Designing a nanobody against Elongin-B

The surface this nanobody covers on arthropod Elongin-B is a set of neighbouring strands, flanked by loops and a hydrophobic spot on a helix. The binder meets it mainly through its CDR2 and CDR3 loops. All structures are computed, and each gain or loss in binding reflects how a structure prediction model rates that variant's interface, with nothing measured.

Target sequence: MDVFLMIRRHKTTIFTDAKENTSVAELKRMIEGILKVRPHDQKLYNQDNEVMEDENTLQDYGIQMSTAKAQAPAQLGLALRDEHGEFEPLEITPYSSPPDLPEVMKNQEAANGQEQVA

Starting binder: DVQLVESGGGSVQAGGSLRLSCAASGKTSGIKFMGWFRQAPGKEREGVAAGSVRGAATYYADSVKGRFTVSLDNAENTVYLQMNSLKPEDTALYYCAANLGRYFVTNAEDGNYYWGQGTQVTVSS

Co-folded model of the target and the binder:
């Protein structure tokens, strides 16, 4: 069953489909092909900012055909390892868009990304 | 190889509309996504809108959602971008892009896509 994902990191958005039973490890392999970052250097977060573990499926994190639709995809966060071997904080850089969009609601839940240093 | 040819760019007043077209030719049977990027002077190229070849999925950047509509004609291997309620900030060189992967990424490196030459859209106030 197809599920639709928006995987967000800083200004980057990856829009793709997958299956409910796609593993997190498989998703990280897809991201590796796109962003050229090893799965070990990736950390994925579901809509509730819970860390997604490699051996689990998207369905295990509430990503289902009934909720992750093409017109309303599941919003996932992506953090990458920095040069120091630590994962960067989860954050989504705003575009120059004033419209009221669903992803704003998810950003309210990820307040720990507010400590940006310019 | 895949070749992409854009058309439909031009000049329009703010509030106006334009429709871009991009026809794919060559080894098109493997294309899974087609879409549009744009680049304004002094800015990075950014993803605007995209659709899966079978039309099941569409993506829109926040700045264009509700104003732009992407559509695909699978028989013609052609992607369209209907741009309504245009604003001066939509002024940019618009590129068609095609991907053999089942994804669209907004800040992708050039190697992820086949690219067209671009078509200019200019929106005057």
């Amino acid at each position: 069953m197809d599920v639709f994902l928006m995987i967000r990191r800083h200004k980057t958005t990856i829009f793709t489909d997958a299956k409910e039973n796609t593993s997190v490890a498989e998703l990280k392999r897809m991201i590796e092909g796109i962003l050229k970052v090893r799965p070990h250097d990736q950390k994925l977060y579901n809509q509730d900012n819970e860390v997604m573990e490699d051996e689990n499926t998207l369905q295990d994190y509430g990503i289902q055909m009934s909720t992750a639709k093409a017109q309303a995809p599941a919003q996932l966060g992506l953090a990458l390892r920095d040069e120091h071997g630590e994962f960067e904080p989860l954050e989504i850089t705003p575009y120059s868009s004033p419209p009221d969009l669903p992803e704003v609601m998810k950003n309210q839940e990820a307040a720990n990304g507010q400590e940006q240093v310019a | 190889d895949v070749q992409l040819v854009e058309s439909g760019g031009g000049s329009v007043q703010a509030g106006g509309s334009l429709r871009l077209s991009c026809a794919a030719s060559g080894k098109t049977s493997g294309i899974k996504f087609m879409g549009w990027f744009r680049q304004a002077p002094g800015k990075e190229r950014e993803g605007v809108a995209a659709g899966s070849v079978r039309g099941a999925a569409t993506y829109y950047a926040d700045s264009v959602k509700g104003r732009f509509t992407v559509s695909l004609d699978n028989a013609e291997n052609t992607v369209y971008l209907q741009m309504n309620s245009l604003k001066p900030e939509d002024t940019a060189l618009y590129y068609c892009a095609a991907n053999l992967g089942r994804y669209f990424v907004t800040n992708a490196e050039d190697g992820n896509y086949y690219w067209g030459q671009g078509t200019q859209v200019t929106v005057s106030s």

Numbering runs sequentially along each chain, not by an antibody scheme. Residues belong to the binder unless marked as the target's. Each design is built on and compared with the working design, the best so far, beginning with the starting binder.

1. Problem: Ala56 in CDR2 only grazes target Ala70. What does A56N do?

Solution: Predicted binding stays about the same, and the change is not kept. The binder shifts and asparagine rests against target Gln71, apparently trading one minor loop contact for another.

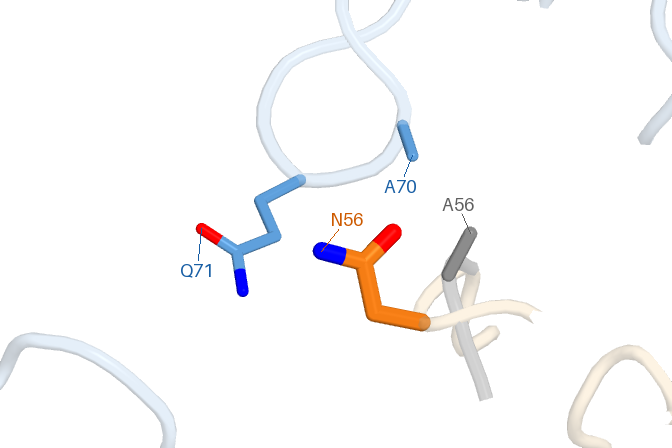
A56N near target Ala70 and Gln71, with the old side chain gray, the new one orange and target residues blue. Here and below, any dashes link polar atoms that lie close in one sampled model; the text goes by what most predictions agree on, which may be fewer bonds.

2. Problem: Asp110 in CDR3 has no steady contact with the target. How does D110L fare?

Solution: Predicted binding is stronger, and D110L enters the working design. With a shift in pose, leucine packs against target Leu35. That hydrophobic helix residue probably makes a better partner for leucine than for a charged aspartate.

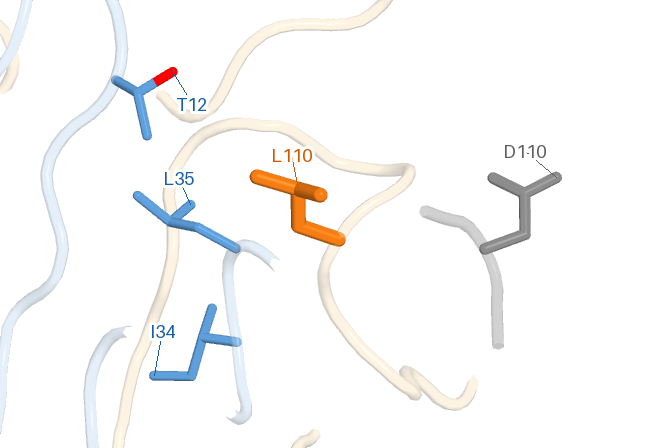
D110L with target Thr12, Ile34 and Leu35.

3. Problem: Thr106 in CDR3 pairs backbones with target Thr13, makes a further hydrogen bond to its backbone and packs against it. What follows from T106R?

Solution: Predicted binding is far weaker. The backbone pairing survives and Asn107 gains a hydrogen bond to target Thr12, but the other Thr13 contacts go. Threonine's short side chain and hydroxyl seem to fit this strand as a long arginine cannot.

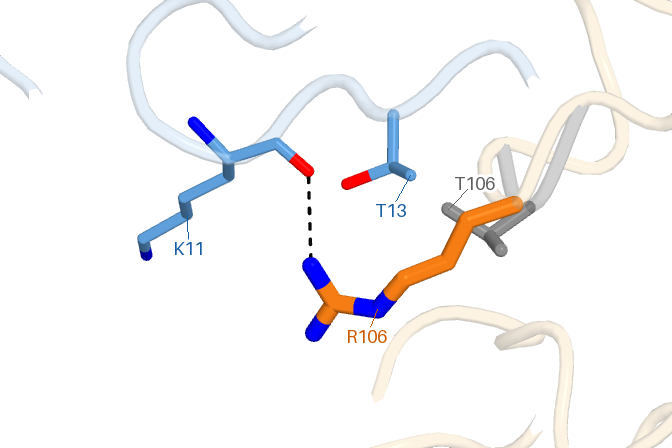
T106R with target Lys11 and Thr13.

4. Problem: Val105 in CDR3 lies against target Ile14 and Ile34. What happens with V105A?

Solution: There is no real change in predicted binding, so valine stays. Alanine only brushes target Thr13 and Ile14, but Tyr103 now packs on Ile14, which may make up for the lost bulk.

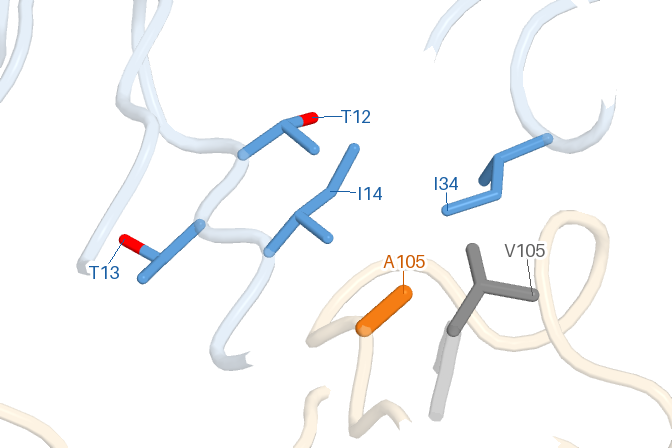
V105A with target Thr12, Thr13, Ile14 and Ile34.

5. Problem: Tyr59 in CDR2 covers target Met6, Thr13 and Phe15. What is the effect of Y59K?

Solution: The model predicts much weaker binding. Of those three partners, lysine keeps only Met6. A flexible, charged chain is probably a poor substitute for a broad ring on this largely nonpolar patch.

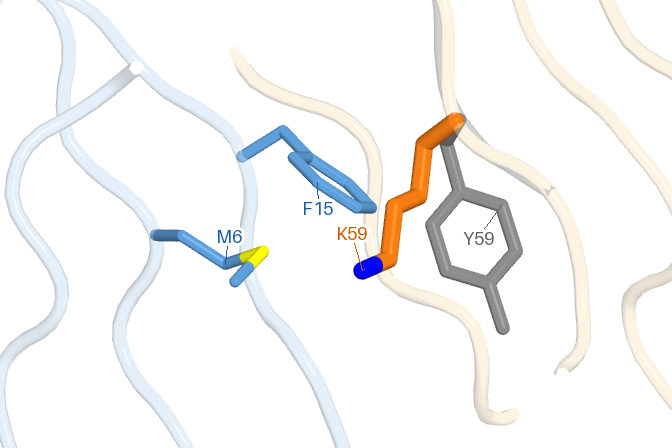
Y59K with target Met6 and Phe15.

6. Problem: Tyr103 in CDR3 rests on target Ile34. Where does Y103L lead?

Solution: Predicted binding becomes far weaker. The model cannot place the binder with confidence, so there are no new contacts to interpret. Hydrophobic character alone appears insufficient here.

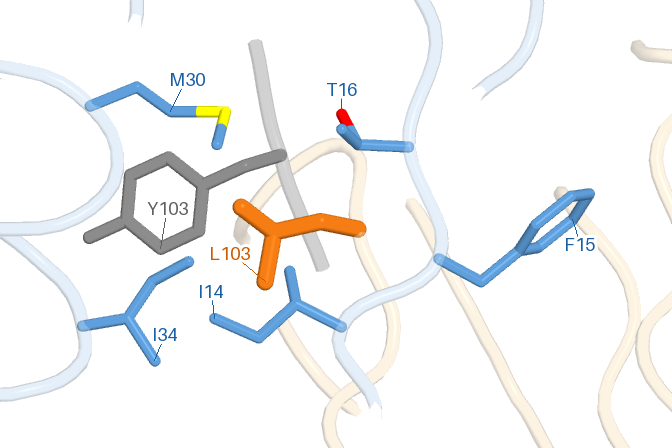
Y103L with target Ile14, Phe15, Thr16, Met30 and Ile34.

7. Problem: The working design still has Tyr103 against target Ile34. What about Y103R?

Solution: Binding is predicted to be weaker. Arginine packs on target Thr16 and Met30 instead, and Glu46 reaches target Tyr95. However, Arg102, Leu110 and Asp62 lose contacts with target Thr16, Leu35 and Tyr95, respectively. The tyrosine may help seat the whole loop.

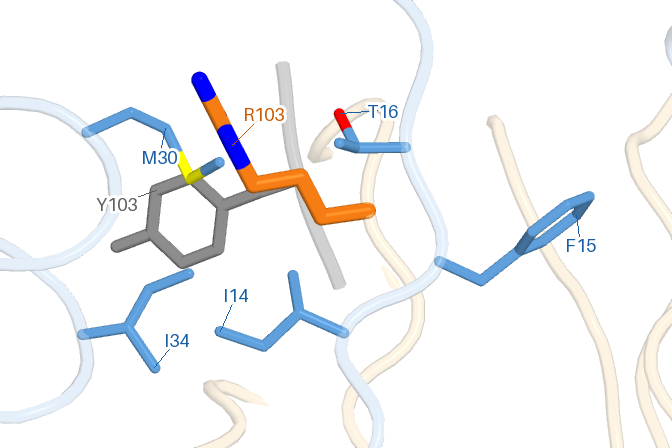
Y103R with target Ile14, Phe15, Thr16, Met30 and Ile34.

8. Problem: Gly55 in CDR2 makes no consistent target contact. What comes of G55W?

Solution: Stronger binding is predicted, and G55W joins D110L in the working design. Tryptophan spreads over target Asp2, Phe4 and Asp17. This added coverage, including aromatic packing on Phe4, probably outweighs the contacts lost as the pose shifts: Asp62 with target Tyr95, and Val105 with target Ile34.

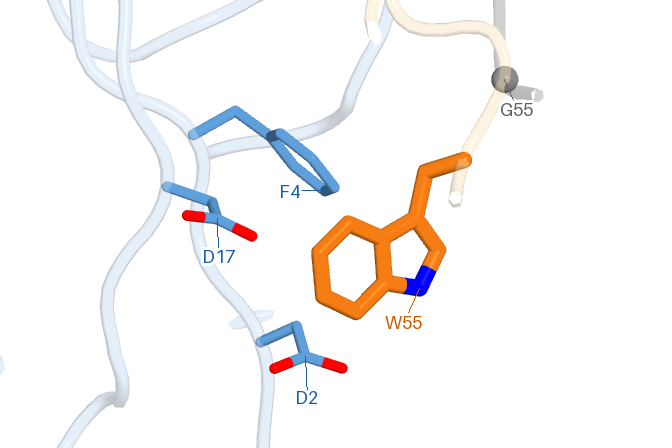
G55W with target Asp2, Phe4 and Asp17.

9. Problem: Asn107 in CDR3 lightly touches target Thr12. How does N107Y compare?

Solution: It gives far weaker predicted binding. The pose moves, yet tyrosine also just skims Thr12, so the contacts do not explain the loss.

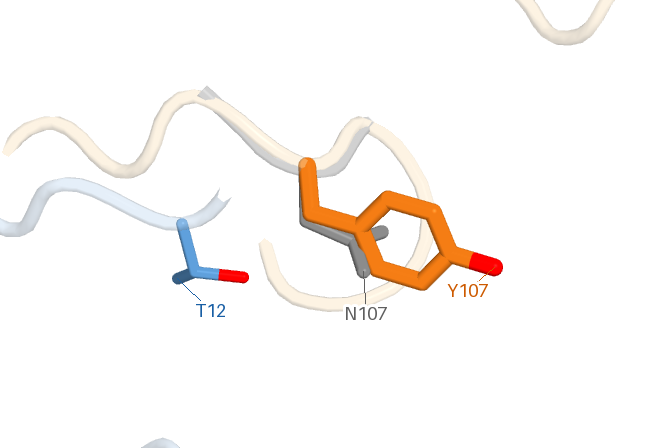
N107Y with target Thr12.

10. Problem: Val105 now packs against target Ile14. What does V105Y bring?

Solution: Predicted binding is much weaker, and no reliable pose emerges. Since alanine is tolerated here, the likely trouble is a ring too large for the space.

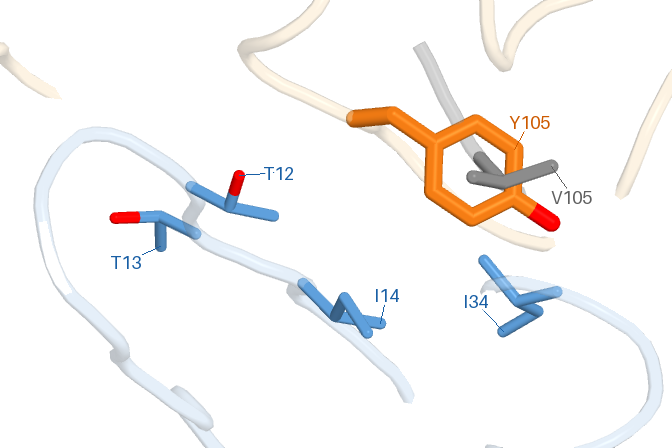
V105Y with target Thr12, Thr13, Ile14 and Ile34.

11. Problem: Thr58 in CDR2 makes glancing contact with target Phe15 and Ala70. What results from T58N?

Solution: The prediction is for weaker binding. Asparagine finds no steady partner in the shifted pose. The lost contacts are light, so threonine may also matter for its branched shape, which favors an extended backbone.

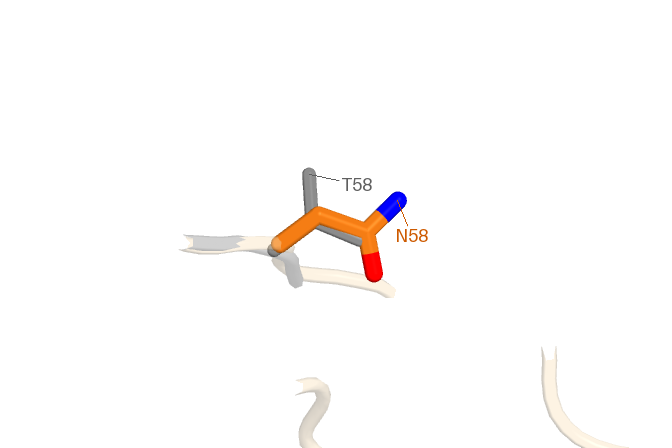
Close-up of T58N, with no target residue near enough to draw.

12. Problem: Arg102 in CDR3 forms a salt bridge with target Asp17 and a backbone hydrogen bond to target Thr16. How does R102V perform?

Solution: Far weaker binding is predicted. Both interactions vanish, and valine merely brushes target Phe15 and Thr16. It has neither the reach nor the charge to engage Asp17, which likely accounts for much of the loss.

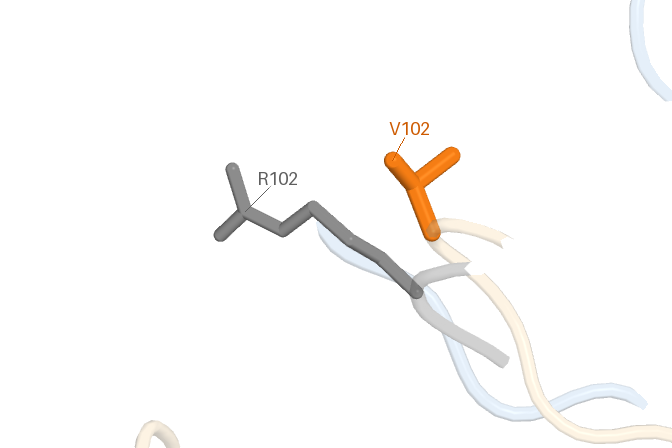
Close-up of R102V, with no target residue near enough to draw.

13. Problem: Phe104 in CDR3 pairs its backbone with that of target Phe15. What does F104M do?

Solution: Predicted binding turns much weaker. Methionine keeps the pairing and packs on Phe15, but Ala57 loses target Phe15 and Tyr59 loses target Met6. The rigid ring may help hold CDR2 in position.

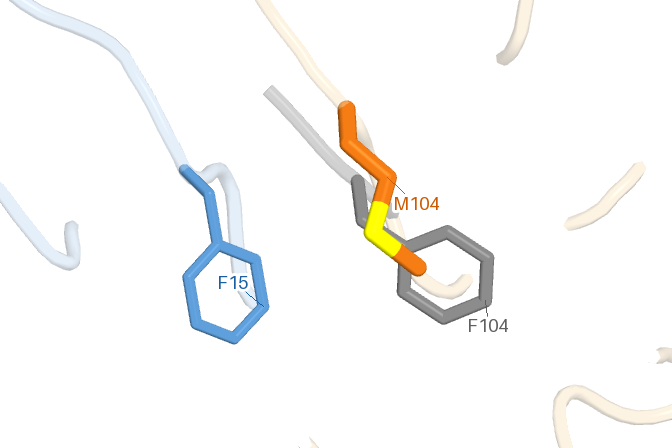
F104M with target Phe15.

14. Problem: Asn99 in CDR3 has no lasting contact with the target. What happens with N99S?

Solution: Predicted binding is stronger, so N99S is carried forward with G55W/D110L. Serine has no steady contact either, but Thr58 gains a backbone-to-backbone hydrogen bond with target Ala70. The effect is presumably indirect, perhaps through how the loops settle.

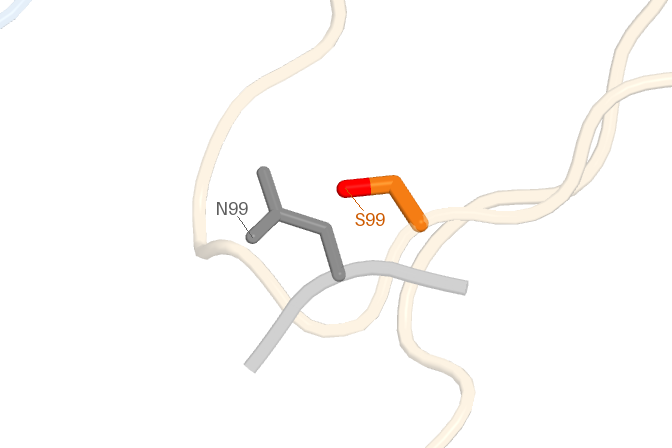
Close-up of N99S, with no target residue near enough to draw.

15. Problem: Tyr103 continues to lean on target Ile34. What is the outcome of Y103E?

Solution: Binding is predicted to be far weaker. Glutamate still touches Ile34, and Val105 regains its own contact there. A carboxylate probably suits this nonpolar spot poorly, and the losses with leucine and arginine suggest that the ring itself matters.

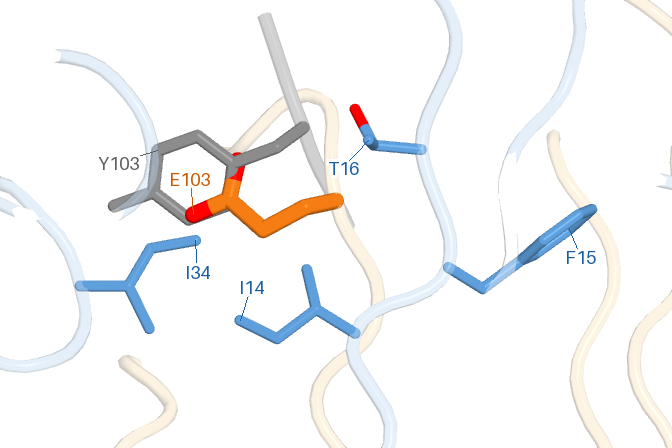
Y103E with target Ile14, Phe15, Thr16 and Ile34.

16. Problem: Tyr59 still spans target Met6, Thr13 and Phe15. How does Y59N fare?

Solution: The result is much weaker predicted binding. The binder takes a different pose, in which asparagine retains only Phe15 of the three. A small polar group seems unable to anchor this patch.

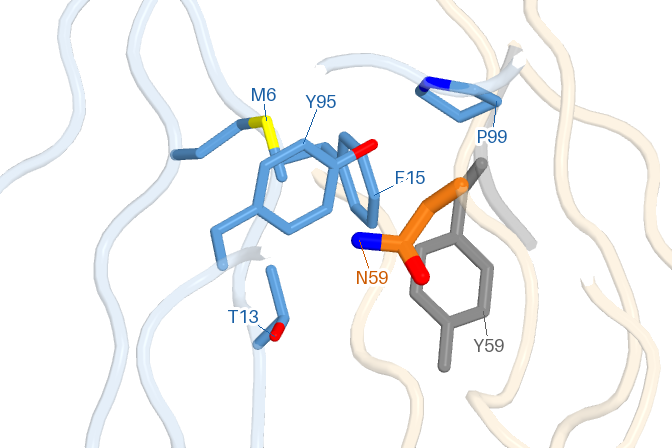
Y59N with target Met6, Thr13, Phe15, Tyr95 and Pro99.

17. Problem: With Tyr59 on target Met6, Thr13 and Phe15, what follows from Y59D?

Solution: Predicted binding is far weaker. Aspartate keeps all three contacts and adds a salt bridge to target Arg8 and a hydrogen bond to Thr13, while Ala50 and Trp55 reach Phe15. But Ala56, Ala57 and Thr58 lose contacts with the target loop at Ala70 and Gln71. The new bonds apparently cannot compensate for that loss and the missing ring.

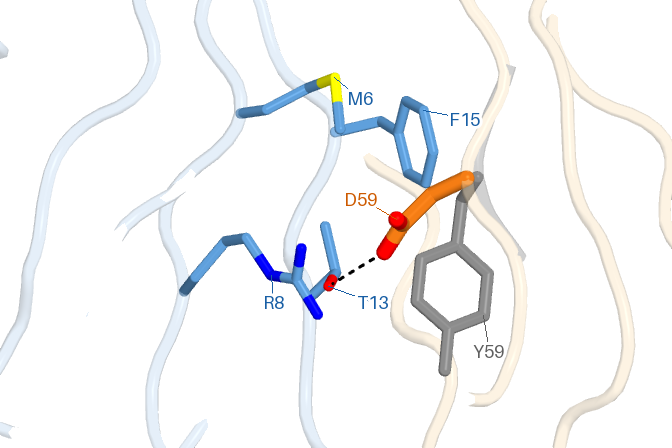
Y59D with target Met6, Arg8, Thr13 and Phe15.

The best design overall is design 14, G55W/N99S/D110L, with a confidently modelled interface and far stronger predicted binding than the start.

Final binder: DVQLVESGGGSVQAGGSLRLSCAASGKTSGIKFMGWFRQAPGKEREGVAAGSVRWAATYYADSVKGRFTVSLDNAENTVYLQMNSLKPEDTALYYCAASLGRYFVTNAELGNYYWGQGTQVTVSS

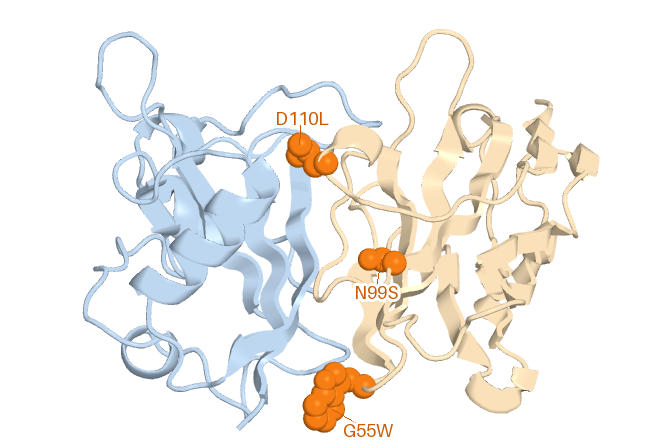
The final complex, with the target pale blue, the binder pale orange and side chains that differ from the start as orange spheres.

What does this target want from a binder? The predictions favor a CDR3 that runs along its Thr13 to Asp17 strand, with Phe104 and Thr106 pairing backbones and Arg102 reaching toward Asp17. They favor aromatic rings on nonpolar patches: Tyr59 over target Met6 and Phe15, Tyr103 on target Ile34, and Trp55 on target Phe4. Thr58 is preferred beside the target's Ala70 loop, and a small side chain such as valine or alanine at 105. Ser99 and Leu110 are also favored, although neither has a steady target contact in the final model.

The predictions argue against giving up the rings at 59, 103 or 104, adding bulk at 105, 106 or 107, and replacing Arg102 with a short nonpolar residue. Every gain comes from a position that had no steady target contact, while changes to established contacts at best break even.